Mutating a minibinder against a Runella MmcQ/YjbR family protein

Our target is an MmcQ/YjbR family DNA-binding protein from Runella.

Here is its sequence: MIDVEQAYTILSGVPTAVEVPHFDKPAYKIRGKIFATFNIENKWVTIKLTPEQQTIWCEDPSFYPVPNKWGQYGWTHVDLNRVKKAAFIGAIETACHNIINKEPNRKRK

And here is the minibinder we start from: MSKFLKKLIKYVKSEDADTLEDIADAVFQFFFEEAGYTEDATDEQMKIFDKYLKAVVKVIRKEQKQ

Predicted structure:
């Protein structure tokens, strides 16, 4: 279980990540790309995983796909009332790693 | 093609998105930033998203053949 203050601390503590407002909820960017949003009222964080990663993480019932096409492309709700801190941190790191370690094809020379 | 679609295609190309998964990721980022979409998108918003995604895929795939 993670409360709202702990979730803010973890999300805001991601190196080089910045919080931006997106309508009525915070969103989190790294290298100009959104990797997470935080729905404070519903107590979930939504992260971008690959569909393959999503399948693995959702074996933990604290994680479940967004119930629309966002979920089909890997966006995943994390239930803050259920998730363990280590799992939450690990999932956030996975989402960020996908952005940080992605190389554009045109730079491969 | 519309100004919005042209800007979207330019963005997707700037990301060097080749696979369907990478193209979809780029289109999601663009819709998040430029159209104000979130994971709470309505069914109508997702229909619009899907229409643009298909259009972008068609353009990118055509250029890959040439």
């Amino acid at each position: 279980m993670i409360d709202v203050e702990q979730a803010y601390t973890i999300l805001s503590g991601v190196p080089t990540a910045v919080e931006v407002p997106h309508f009525d909820k915070p969103a989190y960017k790294i290298r100009g790309k959104i990797f997470a949003t935080f729905n404070i009222e519903n107590k979930w964080v939504t992260i971008k995983l690959t569909p393959e990663q999503q399948t693995i993480w959702c074996e933990d019932p604290s994680f479940y796909p967004v119930p629309n096409k966002w979920g089909q492309y890997g966006w995943t709700h994390v239930d803050l009332n259920r998730v363990k801190k280590a799992a939450f941190i690990g999932a956030i790191e996975t989402a960020c790693h996908n952005i940080i370690n992605k190389e554009p094809n045109r730079k491969r020379k | 093609m519309s100004k919005f679609l042209k800007k979207l295609i330019k963005y997707v190309k700037s990301e060097d998105a080749d696979t369907l998964e990478d193209i979809a990721d780029a289109v999601f980022q663009f819709f998040f930033e430029e159209a104000g979409y979130t994971e709470d998108a309505t069914d109508e918003q997702m229909k619009i998203f899907d229409k643009y995604l298909k259009a972008v895929v068609k353009v990118i795939r055509k250029e890959q053949k040439q």

Every structure and outcome that follows is a model's prediction, not an experimental measurement.

We begin with p.Glu33Tyr, in the binder's second helix, where the glutamate forms a salt bridge with the target's Lys29. The prediction flags a loss of affinity. Tyrosine hydrogen-bonds to that lysine and rests against both it and target Ile34, but these contacts apparently cannot replace the charge pair. The starting design remains our running best.

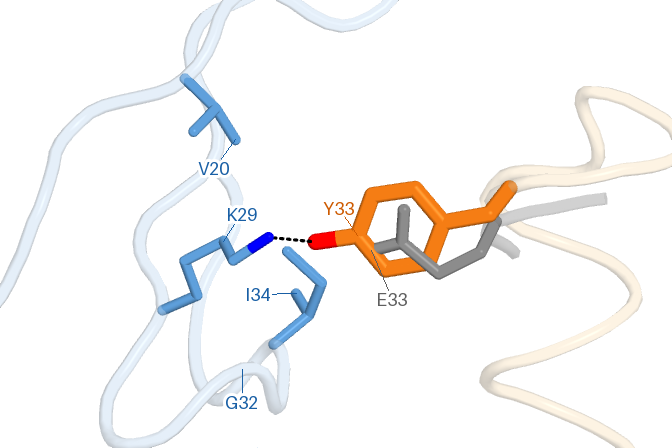
The binder's p.Glu33Tyr, with the old side chain in gray, the new one in orange, and target residues including Lys29 and Ile34 in blue. Only one of the repeated predictions is pictured each time, with dashes for its possible hydrogen bonds; some don't hold up in repeat predictions, and the text doesn't count them.

In the same helix, p.Asp25Ala replaces an aspartate that pairs with the target's Lys48. Against the target, this form is predicted to perform worse than the running best. Alanine makes no lasting contact, and the binder's Gln29 and Glu39 each lose some packing. The missing salt bridge is the likely cause, and we keep the aspartate.

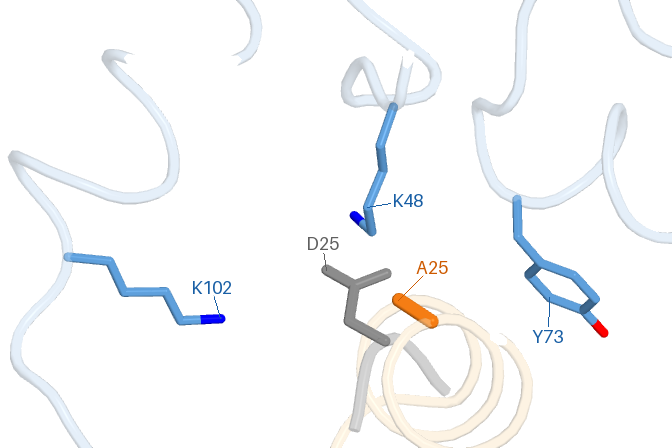
The p.Asp25Ala site, with target Lys48, Tyr73 and Lys102.

Over in the third helix, p.Asp50Tyr changes the salt-bridge partner of the target's Lys69. For this mutation, the model expects binding to fall. The ring lies against the lysine, and binder Phe49 picks up a contact with target Trp70. Again, packing seems a poor substitute for a negative charge, so Asp50 stays.

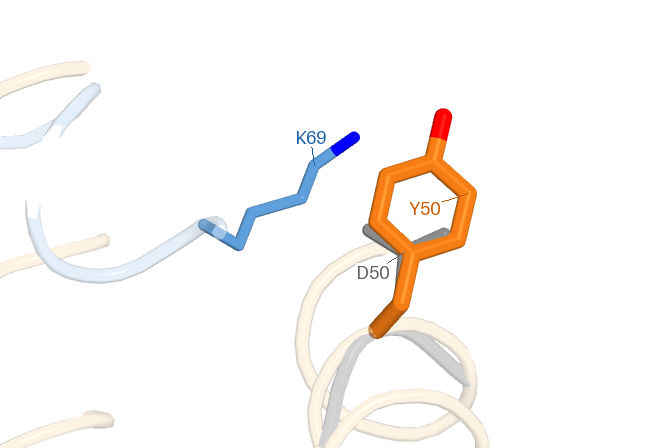
The p.Asp50Tyr site beside target Lys69.

Now we move to the binder's loop between the second and third helices, and examine p.Thr38Asp. The threonine uses its backbone to hydrogen-bond with the target's Trp70. Predicted binding is enhanced by the mutation. Aspartate keeps that bond, packs and hydrogen-bonds with target His22, and forms a salt bridge with target Lys25. The gain probably comes from putting the side chain to work beside a positive charge. We carry Asp38 forward.

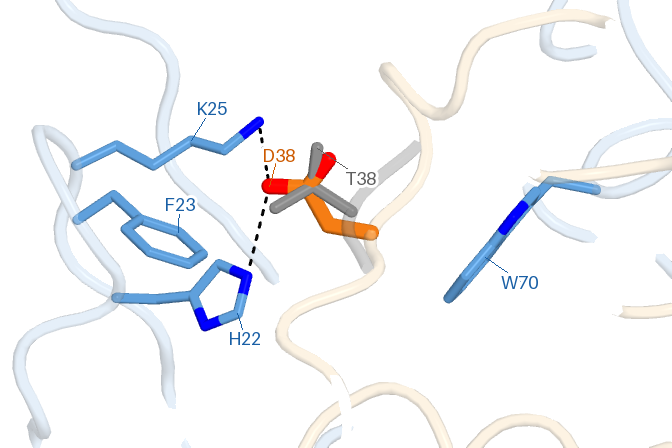
The p.Thr38Asp site among target His22, Phe23, Lys25 and Trp70.

Next is p.Leu53Met, in the third helix, where leucine only grazes the target's Tyr73. Of the two, the running best and this variant, neither is predicted to be the better binder. Methionine finds no stable partner, which suggests that this position contributes little to the interface. We stay with leucine.

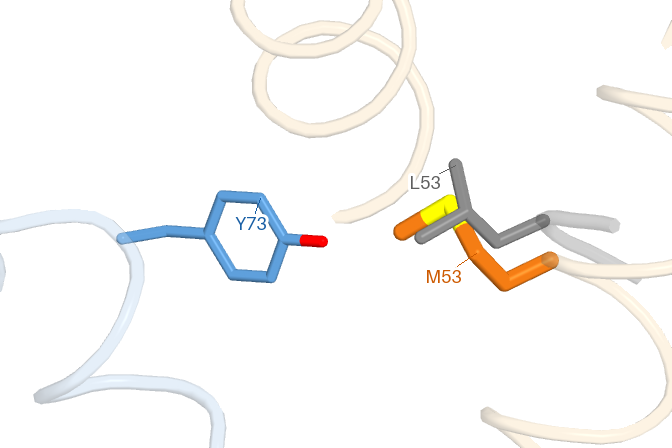
The p.Leu53Met site near target Tyr73.

Back in the loop, p.Asp38Gly removes the side chain that engages the target's His22 and Lys25. In the model, this variant behaves as a compromised binder. Glycine just brushes target His22 and Trp70, and although nearby binder backbone gains hydrogen bonds to His22, the salt bridge is gone. That supports the idea that the aspartate side chain itself is useful, and we retain it.

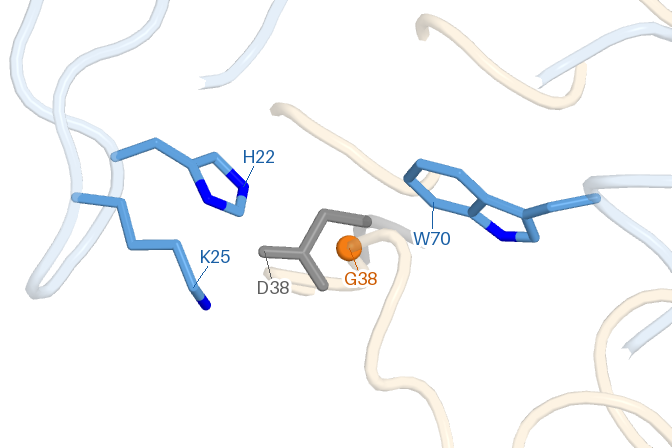
The p.Asp38Gly site, with target His22, Lys25 and Trp70.

In the first helix, p.Glu15Lys reverses the charge of a residue paired with the target's Lys33. The prediction here points to a large loss of affinity. The new lysine holds no target contact, presumably because attraction has turned into repulsion. Glu15 stays.

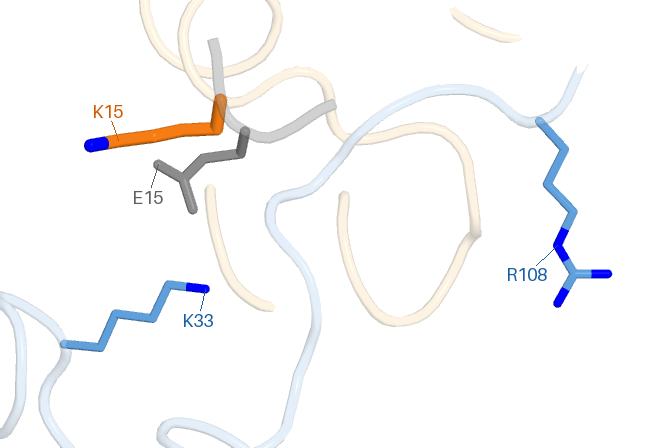
The p.Glu15Lys site, with target Lys33 and Arg108.

Consider p.Glu39Pro. This loop glutamate forms a salt bridge with the target's Lys25, hydrogen-bonds to its Thr37, and lies against its Thr37, Thr46, Val66 and Trp70. The proline form is predicted to perform better than the running best. It gives up Lys25 and Thr37, keeps the other packing and a backbone hydrogen bond to target Asn68, and adds target Trp75. A compact nonpolar ring may suit this patch and stiffen the loop, while binder Asp38 is still there to pair with the lysine. Pro39 joins Asp38 in the running best.

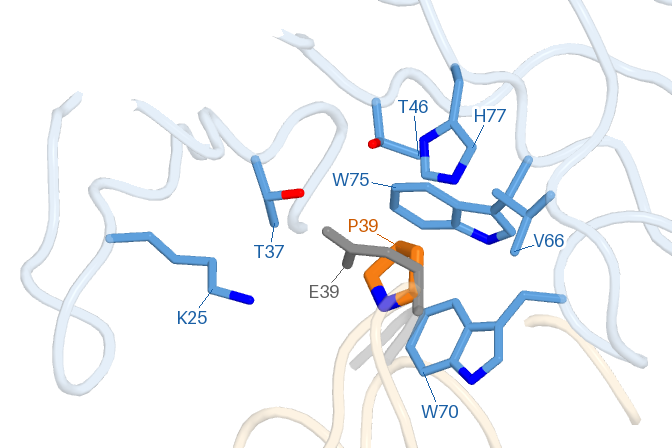
The p.Glu39Pro site, with target residues including Lys25, Thr46, Val66, Trp70 and Trp75.

With p.Met46Leu, we change a third-helix methionine lying across the target's Asn68, Lys69 and Trp70. The model expects binding to drop. Leucine touches only Asn68, and binder Asp38 loses its backbone bond to Trp70. The shorter, branched side chain probably lacks the reach, so we keep methionine.

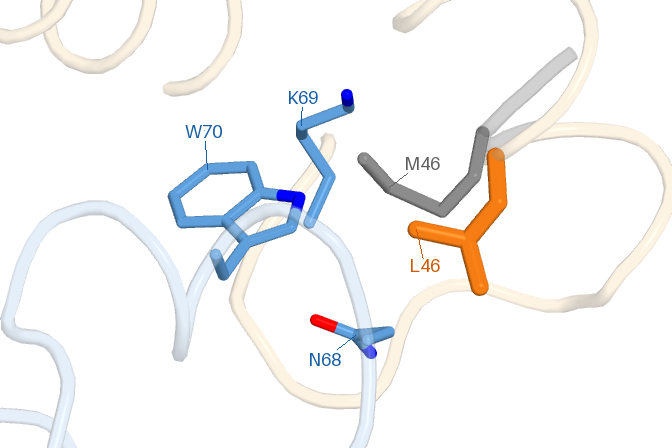
The p.Met46Leu site facing target Asn68, Lys69 and Trp70.

Here we examine p.Phe28Gln, in the second helix, where the ring nestles against the target's Lys69, Trp70 and Tyr73. Computed binding is diminished. Glutamine keeps Trp70 and hydrogen-bonds to target Trp75, but lets go of Lys69 and Tyr73. This largely aromatic surface seems to prefer a broad nonpolar partner, and Phe28 remains.

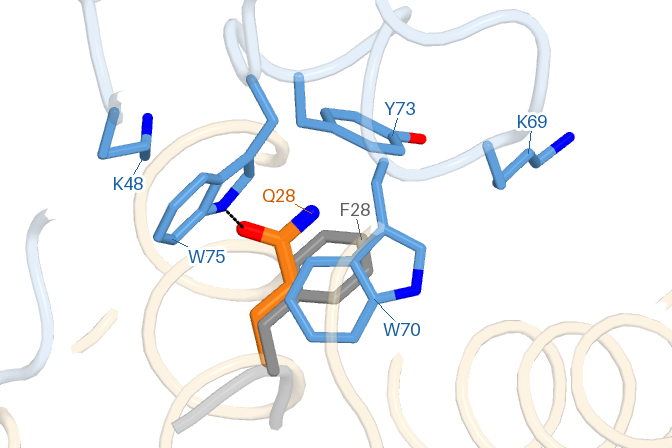
The p.Phe28Gln site, with target residues including Lys69, Trp70, Tyr73 and Trp75.

One helical turn along, p.Phe32Met replaces a ring that touches the target's His22, Ala27 and Ile34. Between the running best and this variant, the better predicted binder is the variant. Methionine keeps Ile34 and trades the others for target Trp70 and Trp75, while binder Asp38 shifts from target His22 to Phe23. A flexible hydrophobic chain plausibly settles against the tryptophans more easily than a rigid ring does. The running best now carries Met32, Asp38 and Pro39.

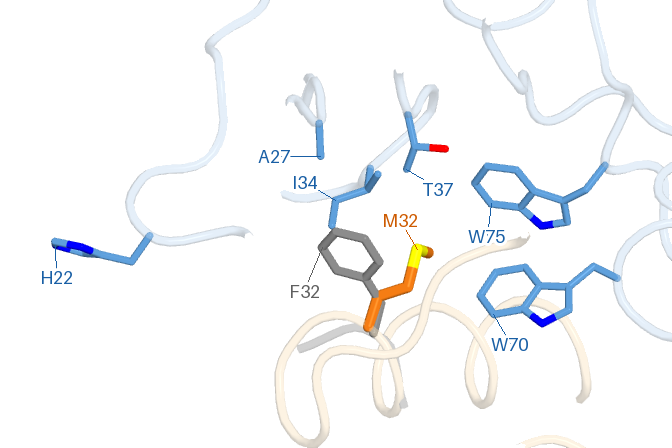
The p.Phe32Met site, with target residues including His22, Ile34, Trp70 and Trp75.

On this background, p.Met46Leu comes up again, with the methionine now touching the target's Lys69 and Trp70. The variant is modelled as a weaker binder. Leucine once more contacts only target Asn68. Seeing this on both backgrounds strengthens the inference that methionine's reach matters, and Met46 stays.

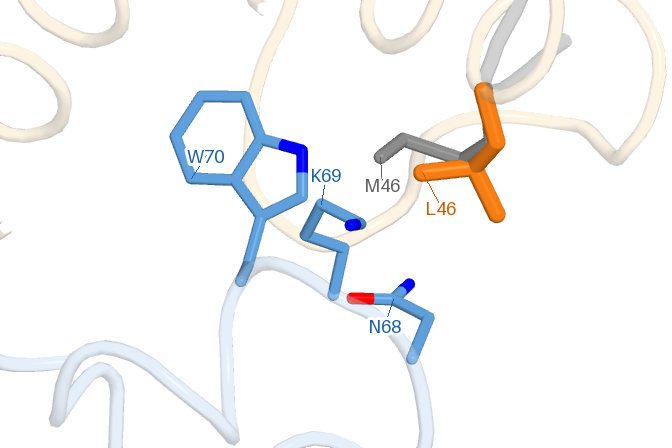
The p.Met46Leu site on the Met32 background, with target Asn68, Lys69 and Trp70.

Next, p.Asp50Glu lengthens by one carbon the third-helix acid that pairs with the target's Lys69. The model expects binding to decline. Glutamate touches the lysine but no longer forms the salt bridge. Taken with the tyrosine variant, this suggests that the position needs a negative charge held at a particular distance. We keep aspartate.

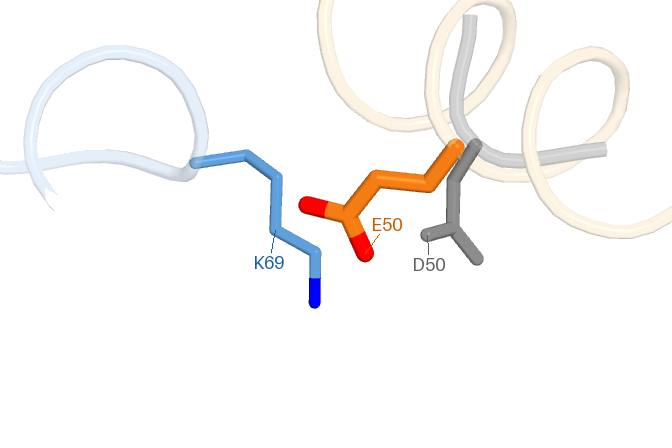
The p.Asp50Glu site beside target Lys69.

Now take p.Ala24Ile, in the second helix, where alanine's methyl group sits against the target's Tyr73. Predicted binding is greatly diminished. Isoleucine still touches Tyr73, but binder Phe28 loses target Lys69, and the loop's contacts rearrange. The extra bulk may keep the helix from seating closely, though the contacts alone do not explain so large an effect. Alanine stays.

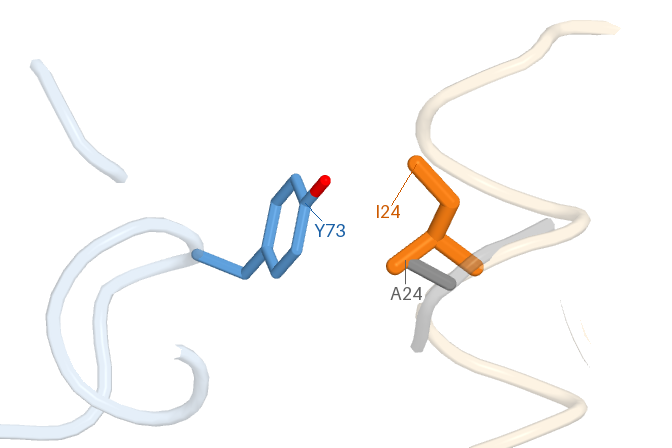
The p.Ala24Ile site against target Tyr73.

Toward the end of the third helix, p.Lys62Glu reverses the charge of a residue with no persistent target contact. Asked to choose between this variant and the running best, the prediction favors neither. Glutamate finds no partner either, and is probably too far from the target's lysines to matter. We leave Lys62 in place.

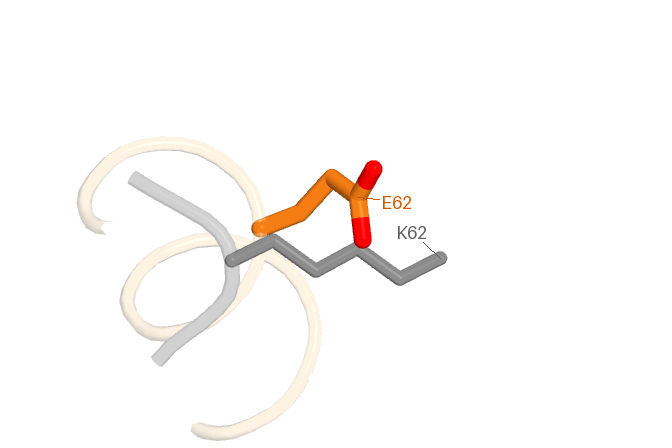
The p.Lys62Glu site, with no target residue near enough to draw.

With p.Gln29Trp, we return to the second helix. The glutamine lies against the target's Lys33 and Ile34 and hydrogen-bonds to the Ile34 backbone. In the prediction, this variant behaves as a severely compromised binder. Tryptophan keeps that bond and the Lys33 contact, but its packing moves from Ile34 to target Ile99, and binder Asp38 stops packing against target Phe23 and Lys25. The large ring may be shifting the whole fit. Gln29 stays.

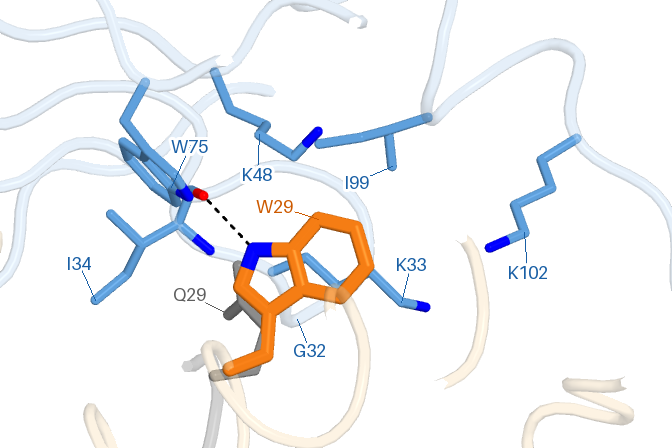
The p.Gln29Trp site, with target residues including Lys33, Ile34 and Ile99.

In the first helix, p.Glu15Ile puts a nonpolar residue in place of the glutamate paired with the target's Lys33. The model flags reduced affinity. Isoleucine makes no lasting contact, so simply losing the salt bridge appears costly. The earlier lysine fared worse against its own running best, consistent with added repulsion. We keep glutamate.

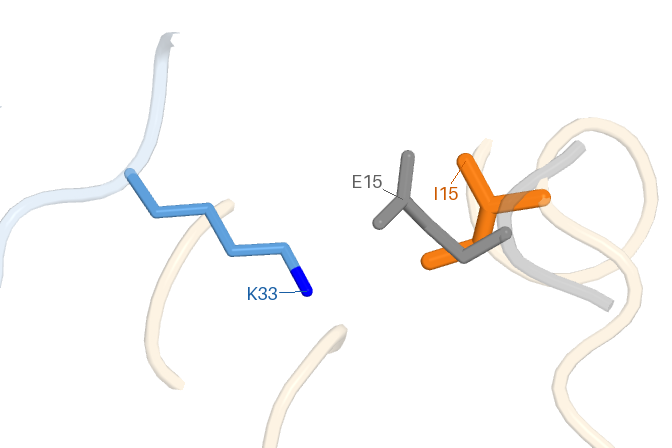
The p.Glu15Ile site near target Lys33.

Then comes p.Gln29Tyr, at the second-helix glutamine that meets the target's Lys33 and Ile34. This form is predicted to perform far worse than the running best. Tyrosine preserves those contacts, including the backbone bond, and even reaches target Trp75. Yet binder Asp38 again loses its packing with target Phe23 and Lys25. As with tryptophan, aromatic bulk here may disturb the interface farther away, and we retain glutamine.

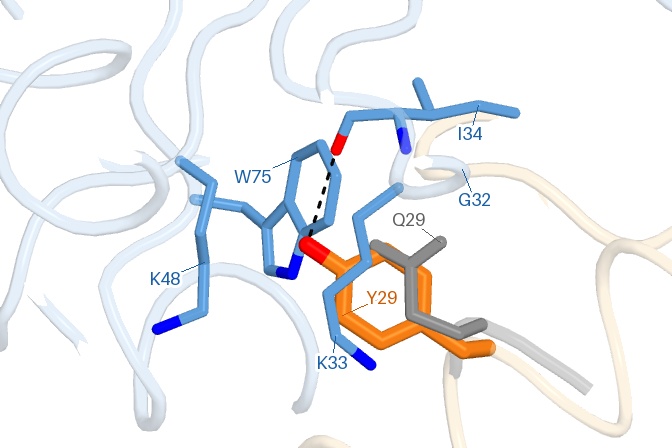
The p.Gln29Tyr site, with target residues including Lys33, Ile34 and Trp75.

Now consider p.Tyr11Leu, in the first helix, where tyrosine makes only glancing contact with the target's Lys33. The model expects binding to fall sharply. Leucine has no stable target contact, and contacts shift along the binder's second helix and loop. So faint an original contact cannot explain the result; perhaps the tyrosine supports the binder's own fold. Tyr11 stays.

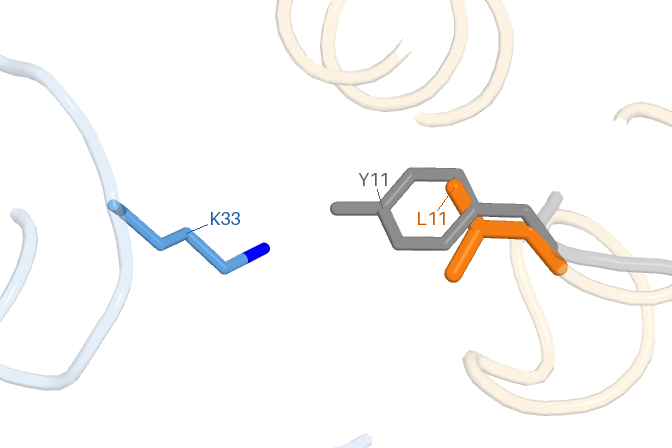
The p.Tyr11Leu site near target Lys33.

The best design overall is therefore p.Phe32Met/p.Thr38Asp/p.Glu39Pro. It is predicted to bind far better than the starting design, and the model is confident in its interface.

Here is its sequence: MSKFLKKLIKYVKSEDADTLEDIADAVFQFFMEEAGYDPDATDEQMKIFDKYLKAVVKVIRKEQKQ

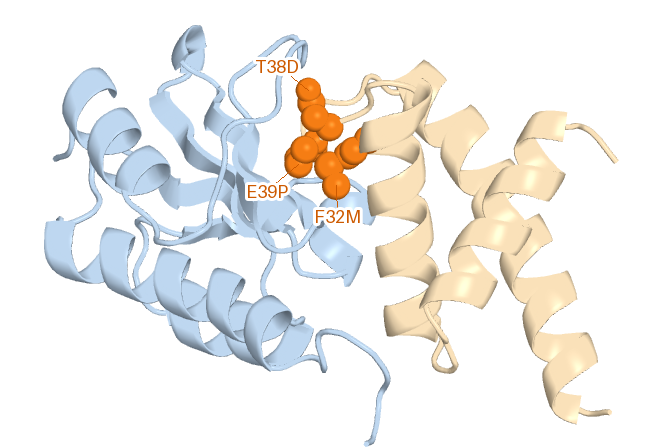
The final complex, with the target in pale blue, the binder in pale orange, and the side chains of p.Phe32Met/p.Thr38Asp/p.Glu39Pro as orange spheres.

So what does this target want from a binder? The predictions favor well-placed acids facing its lysines: binder Glu15 with target Lys33, binder Asp25 with target Lys48, binder Glu33 with target Lys29, binder Asp38 with target Lys25, and binder Asp50 with target Lys69. Binder Asp40 also pairs with target Lys25, although no variant tests it.

Around the target's Trp70, Tyr73 and Trp75, they favor nonpolar side chains of particular shapes. On the binder, that means an aromatic Phe28, a flexible Met32 and Met46, a compact Pro39 and a small Ala24. They also favor keeping the binder's slender Gln29 against target Ile34, and its Tyr11, for less clear reasons. Binder positions 53 and 62 tolerate the mutations tried.

What the predictions tell us to avoid is removing or reversing the charges on those tested acids, lengthening the acid at binder position 50, or placing leucine at 46 or glutamine at 28. They are especially hard on added bulk at 24 and 29, even when the larger side chain touches more of the target.